We began with a nanobody set against a Big-1 domain-containing protein from Flavobacteriales, possibly just one domain of it. Nothing here was measured: structures and binding outcomes alike were computed.

Target: MKNFISLLFLIVFLSSCYKEKKTIVTVLVKDENGQSLQNAEVRLFAEPTSTSENNLINDYKNFSNAKGEVFFNLTNIYQPGQTGVGVLALEGKLNSLFGTNIVSIEQEKNNIVQLILY

Starting nanobody: QVQLVESGGGLVQAGGSLRLSCAASRSLSSKTIMGWYRQAPGKQRELVADILDENIISYADSVKGRFTIARDNAKNTAYLQMNSLKPEDTAVYYCNAYNVSPDGEDLWGQGTQVTVSS

The predicted pose of the binder on its target:
Amino acid sequence: MKNFISLLFLIVFLSSCYKEKKTIVTVLVKDENGQSLQNAEVRLFAEPTSTSENNLINDYKNFSNAKGEVFFNLTNIYQPGQTGVGVLALEGKLNSLFGTNIVSIEQEKNNIVQLILY
Amino acid sequence: QVQLVESGGGLVQAGGSLRLSCAASRSLSSKTIMGWYRQAPGKQRELVADILDENIISYADSVKGRFTIARDNAKNTAYLQMNSLKPEDTAVYYCNAYNVSPDGEDLWGQGTQVTVSS
């Protein structure tokens, strides 16, 4: 039992030592007066390019919370050990309000961007 | 000292279903995202699904339409319903709970084996 427990702990520890830091985009959705907007639909997408091994599809979509925040987990798109900065597009909609922006992605970081809807 | 306890893994035939559970040992903050990553031998760990709430959910493209993530905050528990399982879903599935703030926790479970036989 002790040897099995030690082996299991080692296996789990080795898995944890392969650190996979997450690549996150945090979108702060606001109106033109700076007020946070809840329930805004936000799309995150990449234009077709030869610069990415991973494809972001157009149905990458979430809705803002009560603080106007939207999160996207892009860890699968950005492989470990790659360097460089990707640029992704944002579209936001809430009722008749609409907005767009771009976000430059640094791997293994929380990438924070504002999205103003008009 | 928050611990994540996974359950529900095992062996299932292709086309079958499994439901994974991940219980946190205490309440998590309202900004903590819970989810599942998986790793097959010789492959990198990949996001399967994560959830903040019903408005902020991510799925890997390979599992969309087959897997559903849900969360019960009263029980500090996330669930992954895996339907229409395929042999390529065979992996160790790791529960994760993370907060995007710089000082936030990033917690991992020990992993549970899912094996889908053809």

Numbering runs sequentially along each chain, without an antibody scheme. The nanobody lay against the target's strands, with Ile33, Leu52, Ile56 and Val100 gathered around the target's Phe71. Its Tyr37 and Asp50 hydrogen-bonded to the target's Asn73, while its Lys31 and Asp106 formed salt bridges with the target's Glu69 and Lys22, respectively.

## Mutant 1

The first mutant was S58W+N96Y. Ser58, in CDR2, grazed the target's Asn62 and Asn73, and Asn96, in CDR3, hydrogen-bonded to its Lys22. The pair ranked far worse than the start, and no reliable pose emerged. Either bulky ring may have crowded the interface.

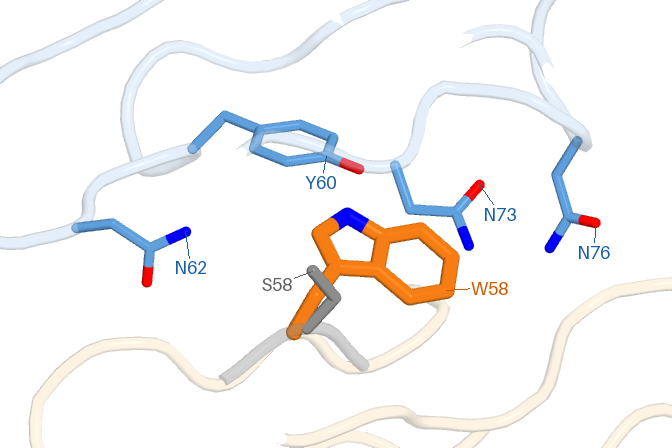
S58W overlaid on the earlier pose near Asn62 and Asn73, with the old side chain gray, the new one orange and target residues blue. Only one of the repeated predictions is pictured each time, with dashes for its possible hydrogen bonds; only those that persist from model to model count as bonds in the text.

## Mutant 2

D50R+Y98S changed Asp50, the CDR2 partner of the target's Asn73, and Tyr98, which rested on the target's Lys22 and Ile24 from CDR3. By the model, it was much less likely to bind. Its placement was uncertain, and either the reversed charge or the missing ring could have been responsible.

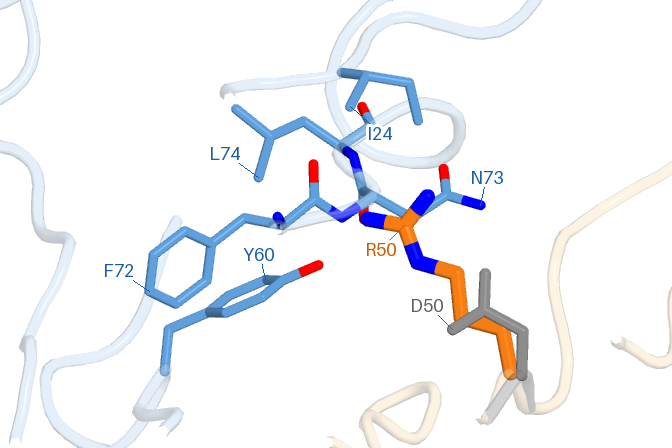
D50R overlaid on the earlier pose near the target's Phe72 and Asn73.

## Mutant 3

S58D revisited the serine that brushed the target's Asn62 and Asn73. The modelled interface improved, making this the best design so far. Asp58 hydrogen-bonded to Asn62 and to the backbone of Asn73, and the binder's Ile56 gained packing on Asn62. The carboxylate probably reached partners that serine was too short to engage.

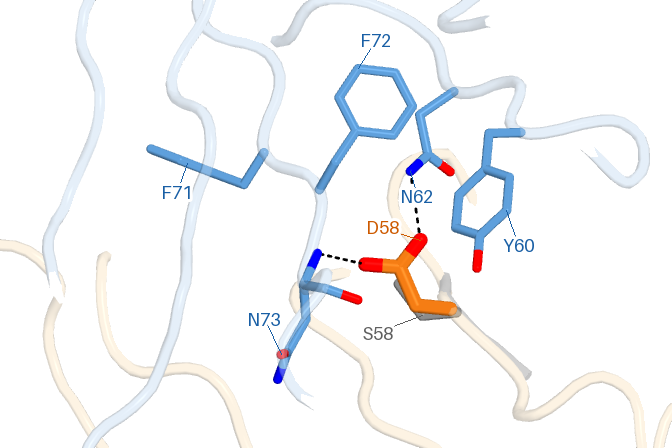
S58D with the target's Asn62, Phe72 and Asn73.

## Mutant 4

D53T+I57R altered two CDR2 residues: Asp53 skimmed the target's Asn65, and Ile57 made a backbone hydrogen bond to its Asn62. The pair was predicted to be very damaging, leaving no convincing pose. A backbone bond needs no particular side chain, so the contacts offered little explanation.

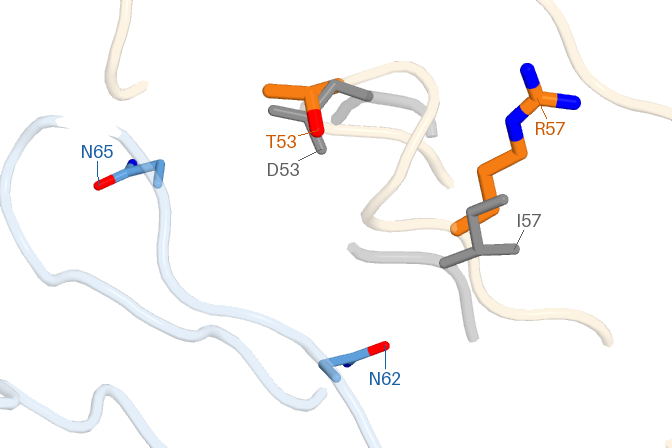
D53T+I57R with the target's Asn62 and Asn65.

## Mutant 5

Y98M replaced only the tyrosine lying on the target's Lys22 and Ile24. It ranked far below the best design so far, and the model could not place it confidently. A flexible methionine was presumably a poor substitute for tyrosine's flat, hydroxyl-bearing ring.

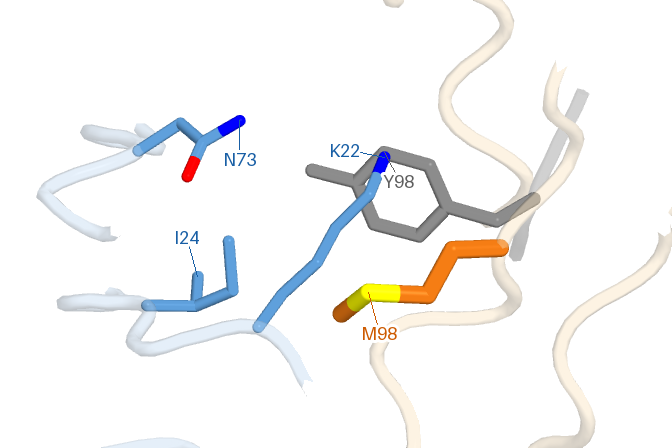
Y98M with the target's Lys22, Ile24 and Asn73.

## Mutant 6

In I33L+L52Y, both old residues, one in CDR1 and one in CDR2, packed against the target's Phe71. This was predicted to be advantageous, and both changes were carried forward. Both new residues still touched Phe71, and Tyr52 also packed on and hydrogen-bonded to the target's Asn65.

Elsewhere, the binder's Asp50 and Asp106 gained packing on the target's Asn73 and Lys19, respectively, and its Lys31 no longer sat near the like-charged target Lys67. Tyrosine plausibly suited a spot with both aromatic and polar neighbours, though neither change was tested alone.

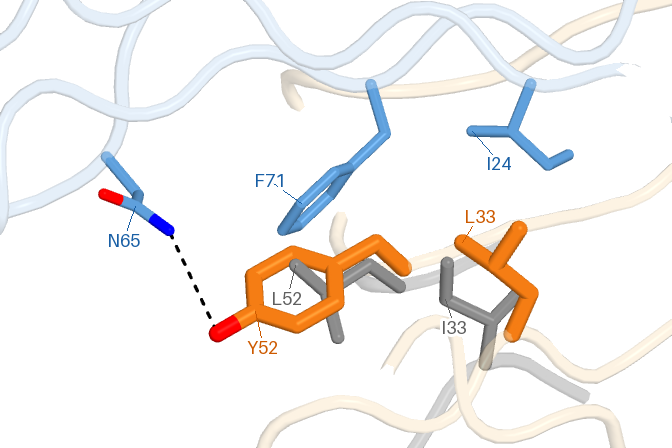
I33L+L52Y with the target's Ile24, Asn65 and Phe71.

## Mutant 7

Next came D50H+V100A. Asp50 held the target's Asn73, while Val100, in CDR3, packed on its Phe71 and made a backbone hydrogen bond to its Asn110. The modelled interface deteriorated sharply, and no dependable pose remained. Histidine may have fitted poorly, or alanine may have left Phe71 less covered.

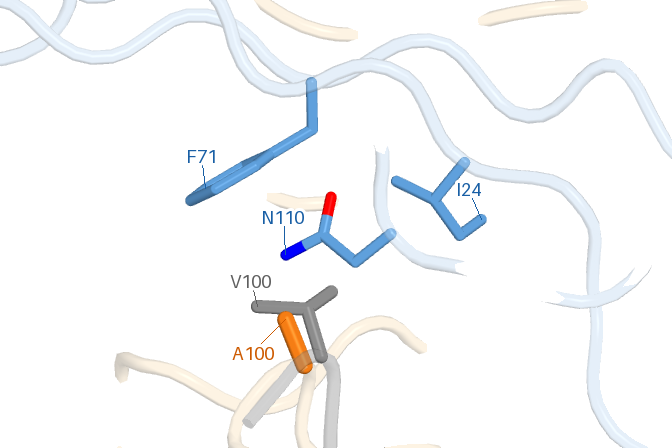
V100A overlaid on the earlier pose near the target's Phe71 and Asn110.

## Mutant 8

I56R changed the CDR2 isoleucine nestled against the target's Asn62 and Phe71. The model judged it far less likely to bind and found no trustworthy pose. This position probably needed compact hydrophobic bulk, which a long, charged arginine could not supply.

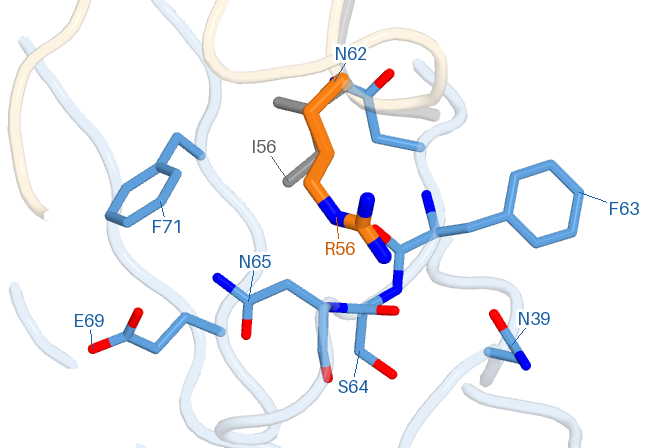
I56R with the target's Asn62, Glu69 and Phe71.

## Mutant 9

D58S+Y98I restored serine where Asp58 touched the target's Asn62, Phe72 and Asn73, and replaced the tyrosine on its Lys22. The combination was predicted to be very harmful, with no settled pose. It likely gave up the aspartate's hydrogen bonds, but since the starting design had docked with serine, losing Tyr98 was suspect too.

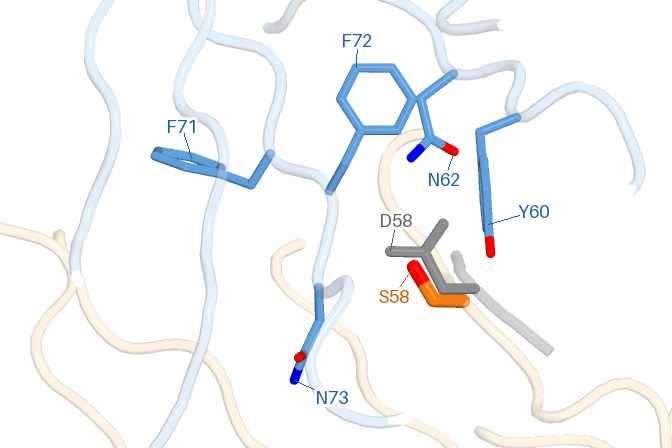
D58S with the target's Asn62, Phe72 and Asn73.

## Mutant 10

I57H+D106W changed Ile57, whose backbone bonded to the target's Asn62, and CDR3's Asp106, which packed on the target's Lys19 and paired with its Lys22. It ranked much worse and could not be placed reliably. Tryptophan cannot form that salt bridge, although histidine may have contributed too.

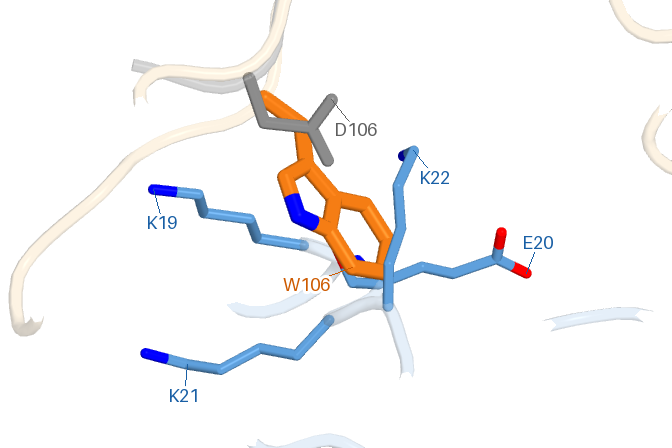
D106W overlaid on the earlier pose near the target's Lys19 and Lys22.

## Mutant 11

N96T altered an asparagine that by now only grazed the target's Lys22. This was predicted to be highly damaging. Thr96 grazed Lys22 too, and the binder's Asp106 lost its packing on the target's Lys19. Such small contact differences did not explain so large a drop.

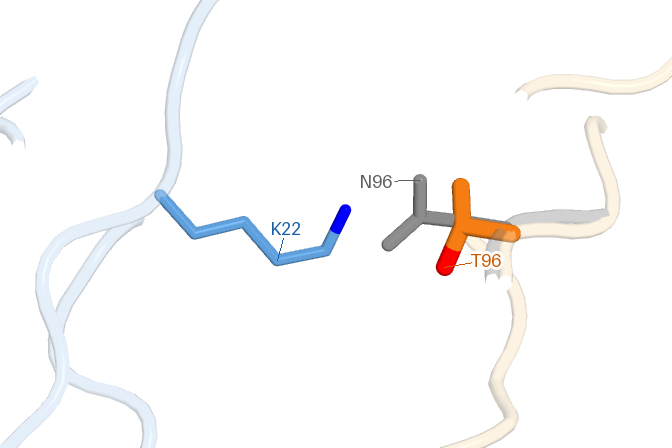
N96T near the target's Lys22, with the old binder overlaid on the new pose.

## Mutant 12

I56T+N96Y changed the isoleucine on the target's Asn62 and Phe71, along with the asparagine at the edge of its Lys22. Binding became much less likely, by the model, and the pose was unresolved. Threonine offered less hydrophobic surface, but both positions had already proved sensitive individually.

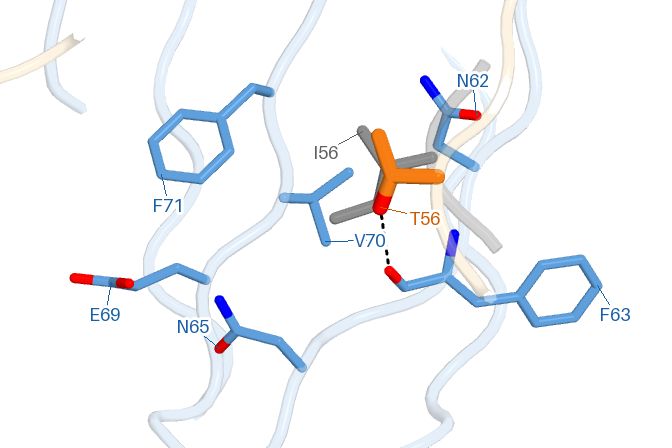
I56T with the target's Asn62 and Phe71.

## Mutant 13

With Y52R+D106Y, the old tyrosine had spanned the target's Asn65 and Phe71, and the aspartate had met its Lys19 and Lys22. The modelled interface deteriorated badly, leaving no credible pose. Losing either the ring packing or the salt bridge could have accounted for it.

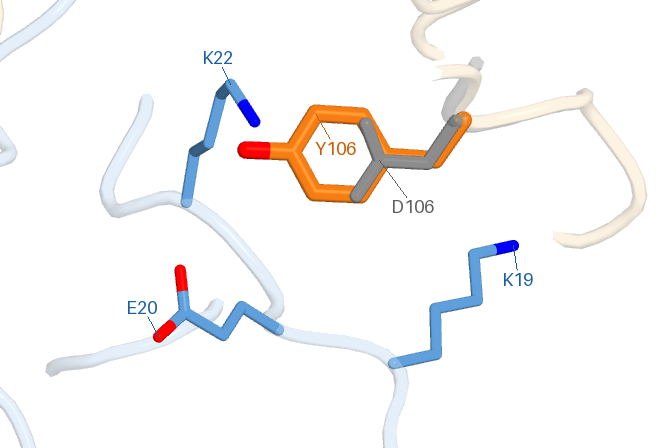
D106Y overlaid on the earlier pose near the target's Lys19, Glu20 and Lys22.

## Mutant 14

Y52N+D106Y tried asparagine in place of the tyrosine on the target's Asn65 and Phe71, again replacing the acidic partner of its Lys22. This ranked far worse than the best design so far, without a confident placement. Every replacement of Asp106 had now fared badly, suggesting that its charge mattered, though each came with another change.

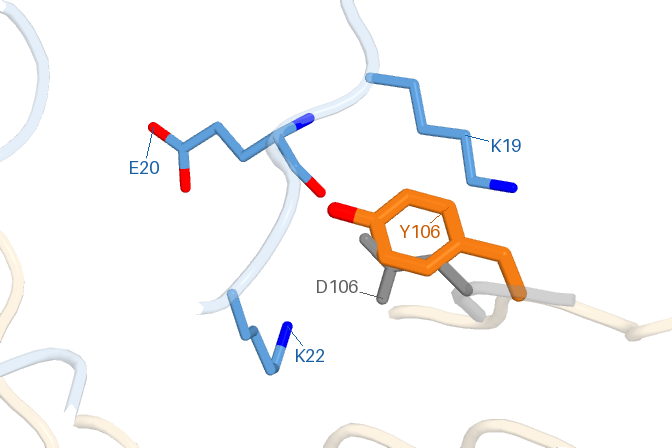
D106Y overlaid on the earlier pose beside the target's Lys19 and Lys22.

## Mutant 15

N96G+Y98F changed two CDR3 residues at the target's Lys22, which Asn96 brushed and Tyr98 leaned on. The pair was predicted to be severely harmful, and no clear pose formed. Keeping a ring was not enough here: the lost hydroxyl or glycine's flexibility may have mattered.

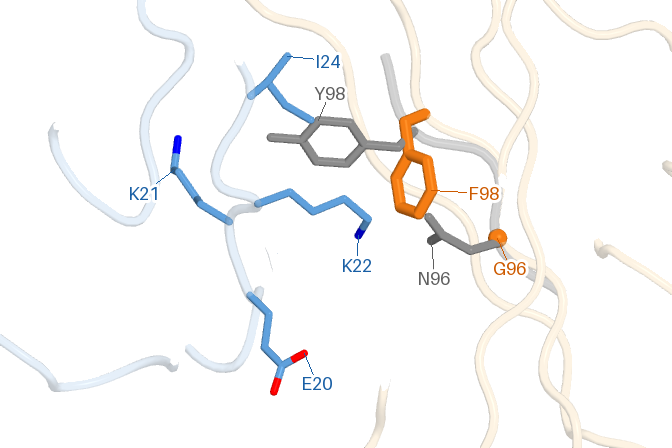
N96G+Y98F overlaid on the earlier pose near the target's Lys22 and Ile24.

## Mutant 16

D50Q replaced just the aspartate that packed on and hydrogen-bonded to the target's Asn73. It was far less likely to bind, by the model, and had no reliable pose. Like arginine and histidine, glutamine is larger than aspartate and lacks its negative charge, so the site probably favored a short acid.

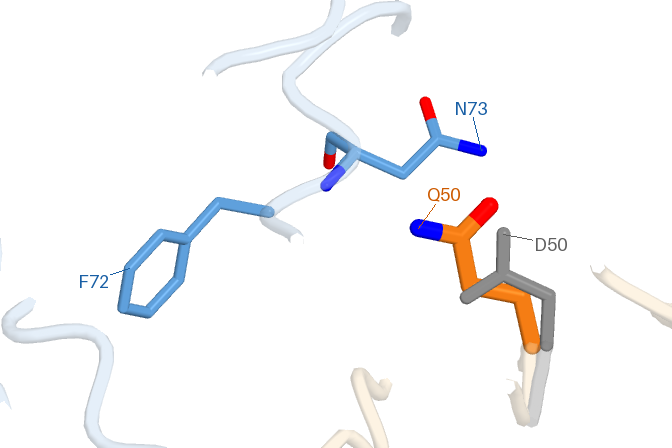
D50Q overlaid on the earlier pose near the target's Phe72 and Asn73.

## Mutant 17

D58N+E105G changed the aspartate against the target's Asn62, Phe72 and Asn73, and a CDR3 glutamate that skimmed its Lys19. It ranked better, and both changes were kept. The binder's Asn58 preserved the aspartate's contacts, suggesting that charge was unnecessary there. Gly105 made no lasting contact, and Asp106 lost its packing on Lys19. The contacts did not explain the gain or reveal which change produced it.

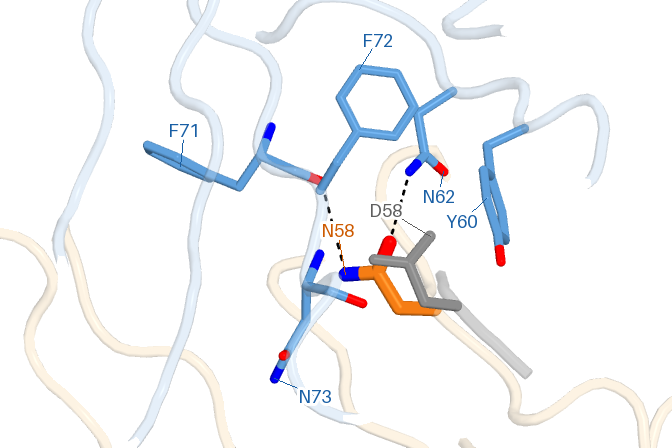
D58N with the target's Asn62, Phe72 and Asn73.

## What the target wanted

The best design overall carried I33L+L52Y+S58N+E105G. It ranked far better than the start, with a confidently predicted interface.

Final nanobody: QVQLVESGGGLVQAGGSLRLSCAASRSLSSKTLMGWYRQAPGKQRELVADIYDENIINYADSVKGRFTIARDNAKNTAYLQMNSLKPEDTAVYYCNAYNVSPDGGDLWGQGTQVTVSS

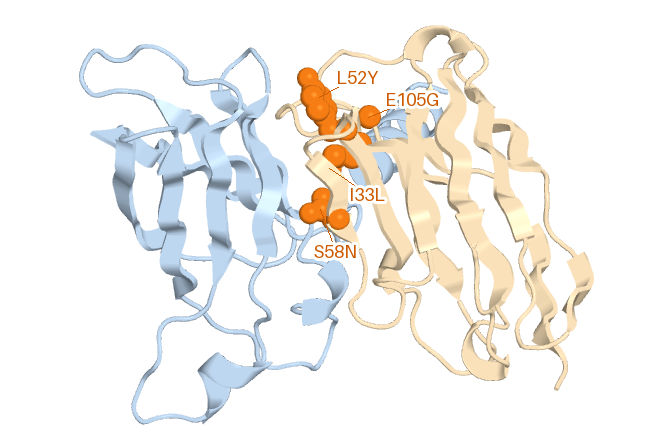
The final complex, with the target pale blue, the binder pale orange and side chains differing from the start as orange spheres.

The predictions favored hydrophobic cover for the target's Phe71, supplied by the binder's Ile56, Val100 and Tyr52, whose hydroxyl could also reach the target's Asn65. Around the target's Asn62 and Asn73, they favored short hydrogen-bonding side chains: aspartate at binder position 50, and asparagine or aspartate at 58. Framework Tyr37 and Leu47 supported that patch, while binder residues 55 and 57 added backbone hydrogen bonds.

At the target's Lys22, the predictions favored keeping the binder's Tyr98, Asp106 and lightly touching Asn96, and every retained design paired its Lys31 with the target's Glu69. The clearest things to avoid, each tested alone, were glutamine at binder position 50, arginine at 56, threonine at 96 and methionine at 98. Aromatics at 106 also fared badly, though only in combination with other changes.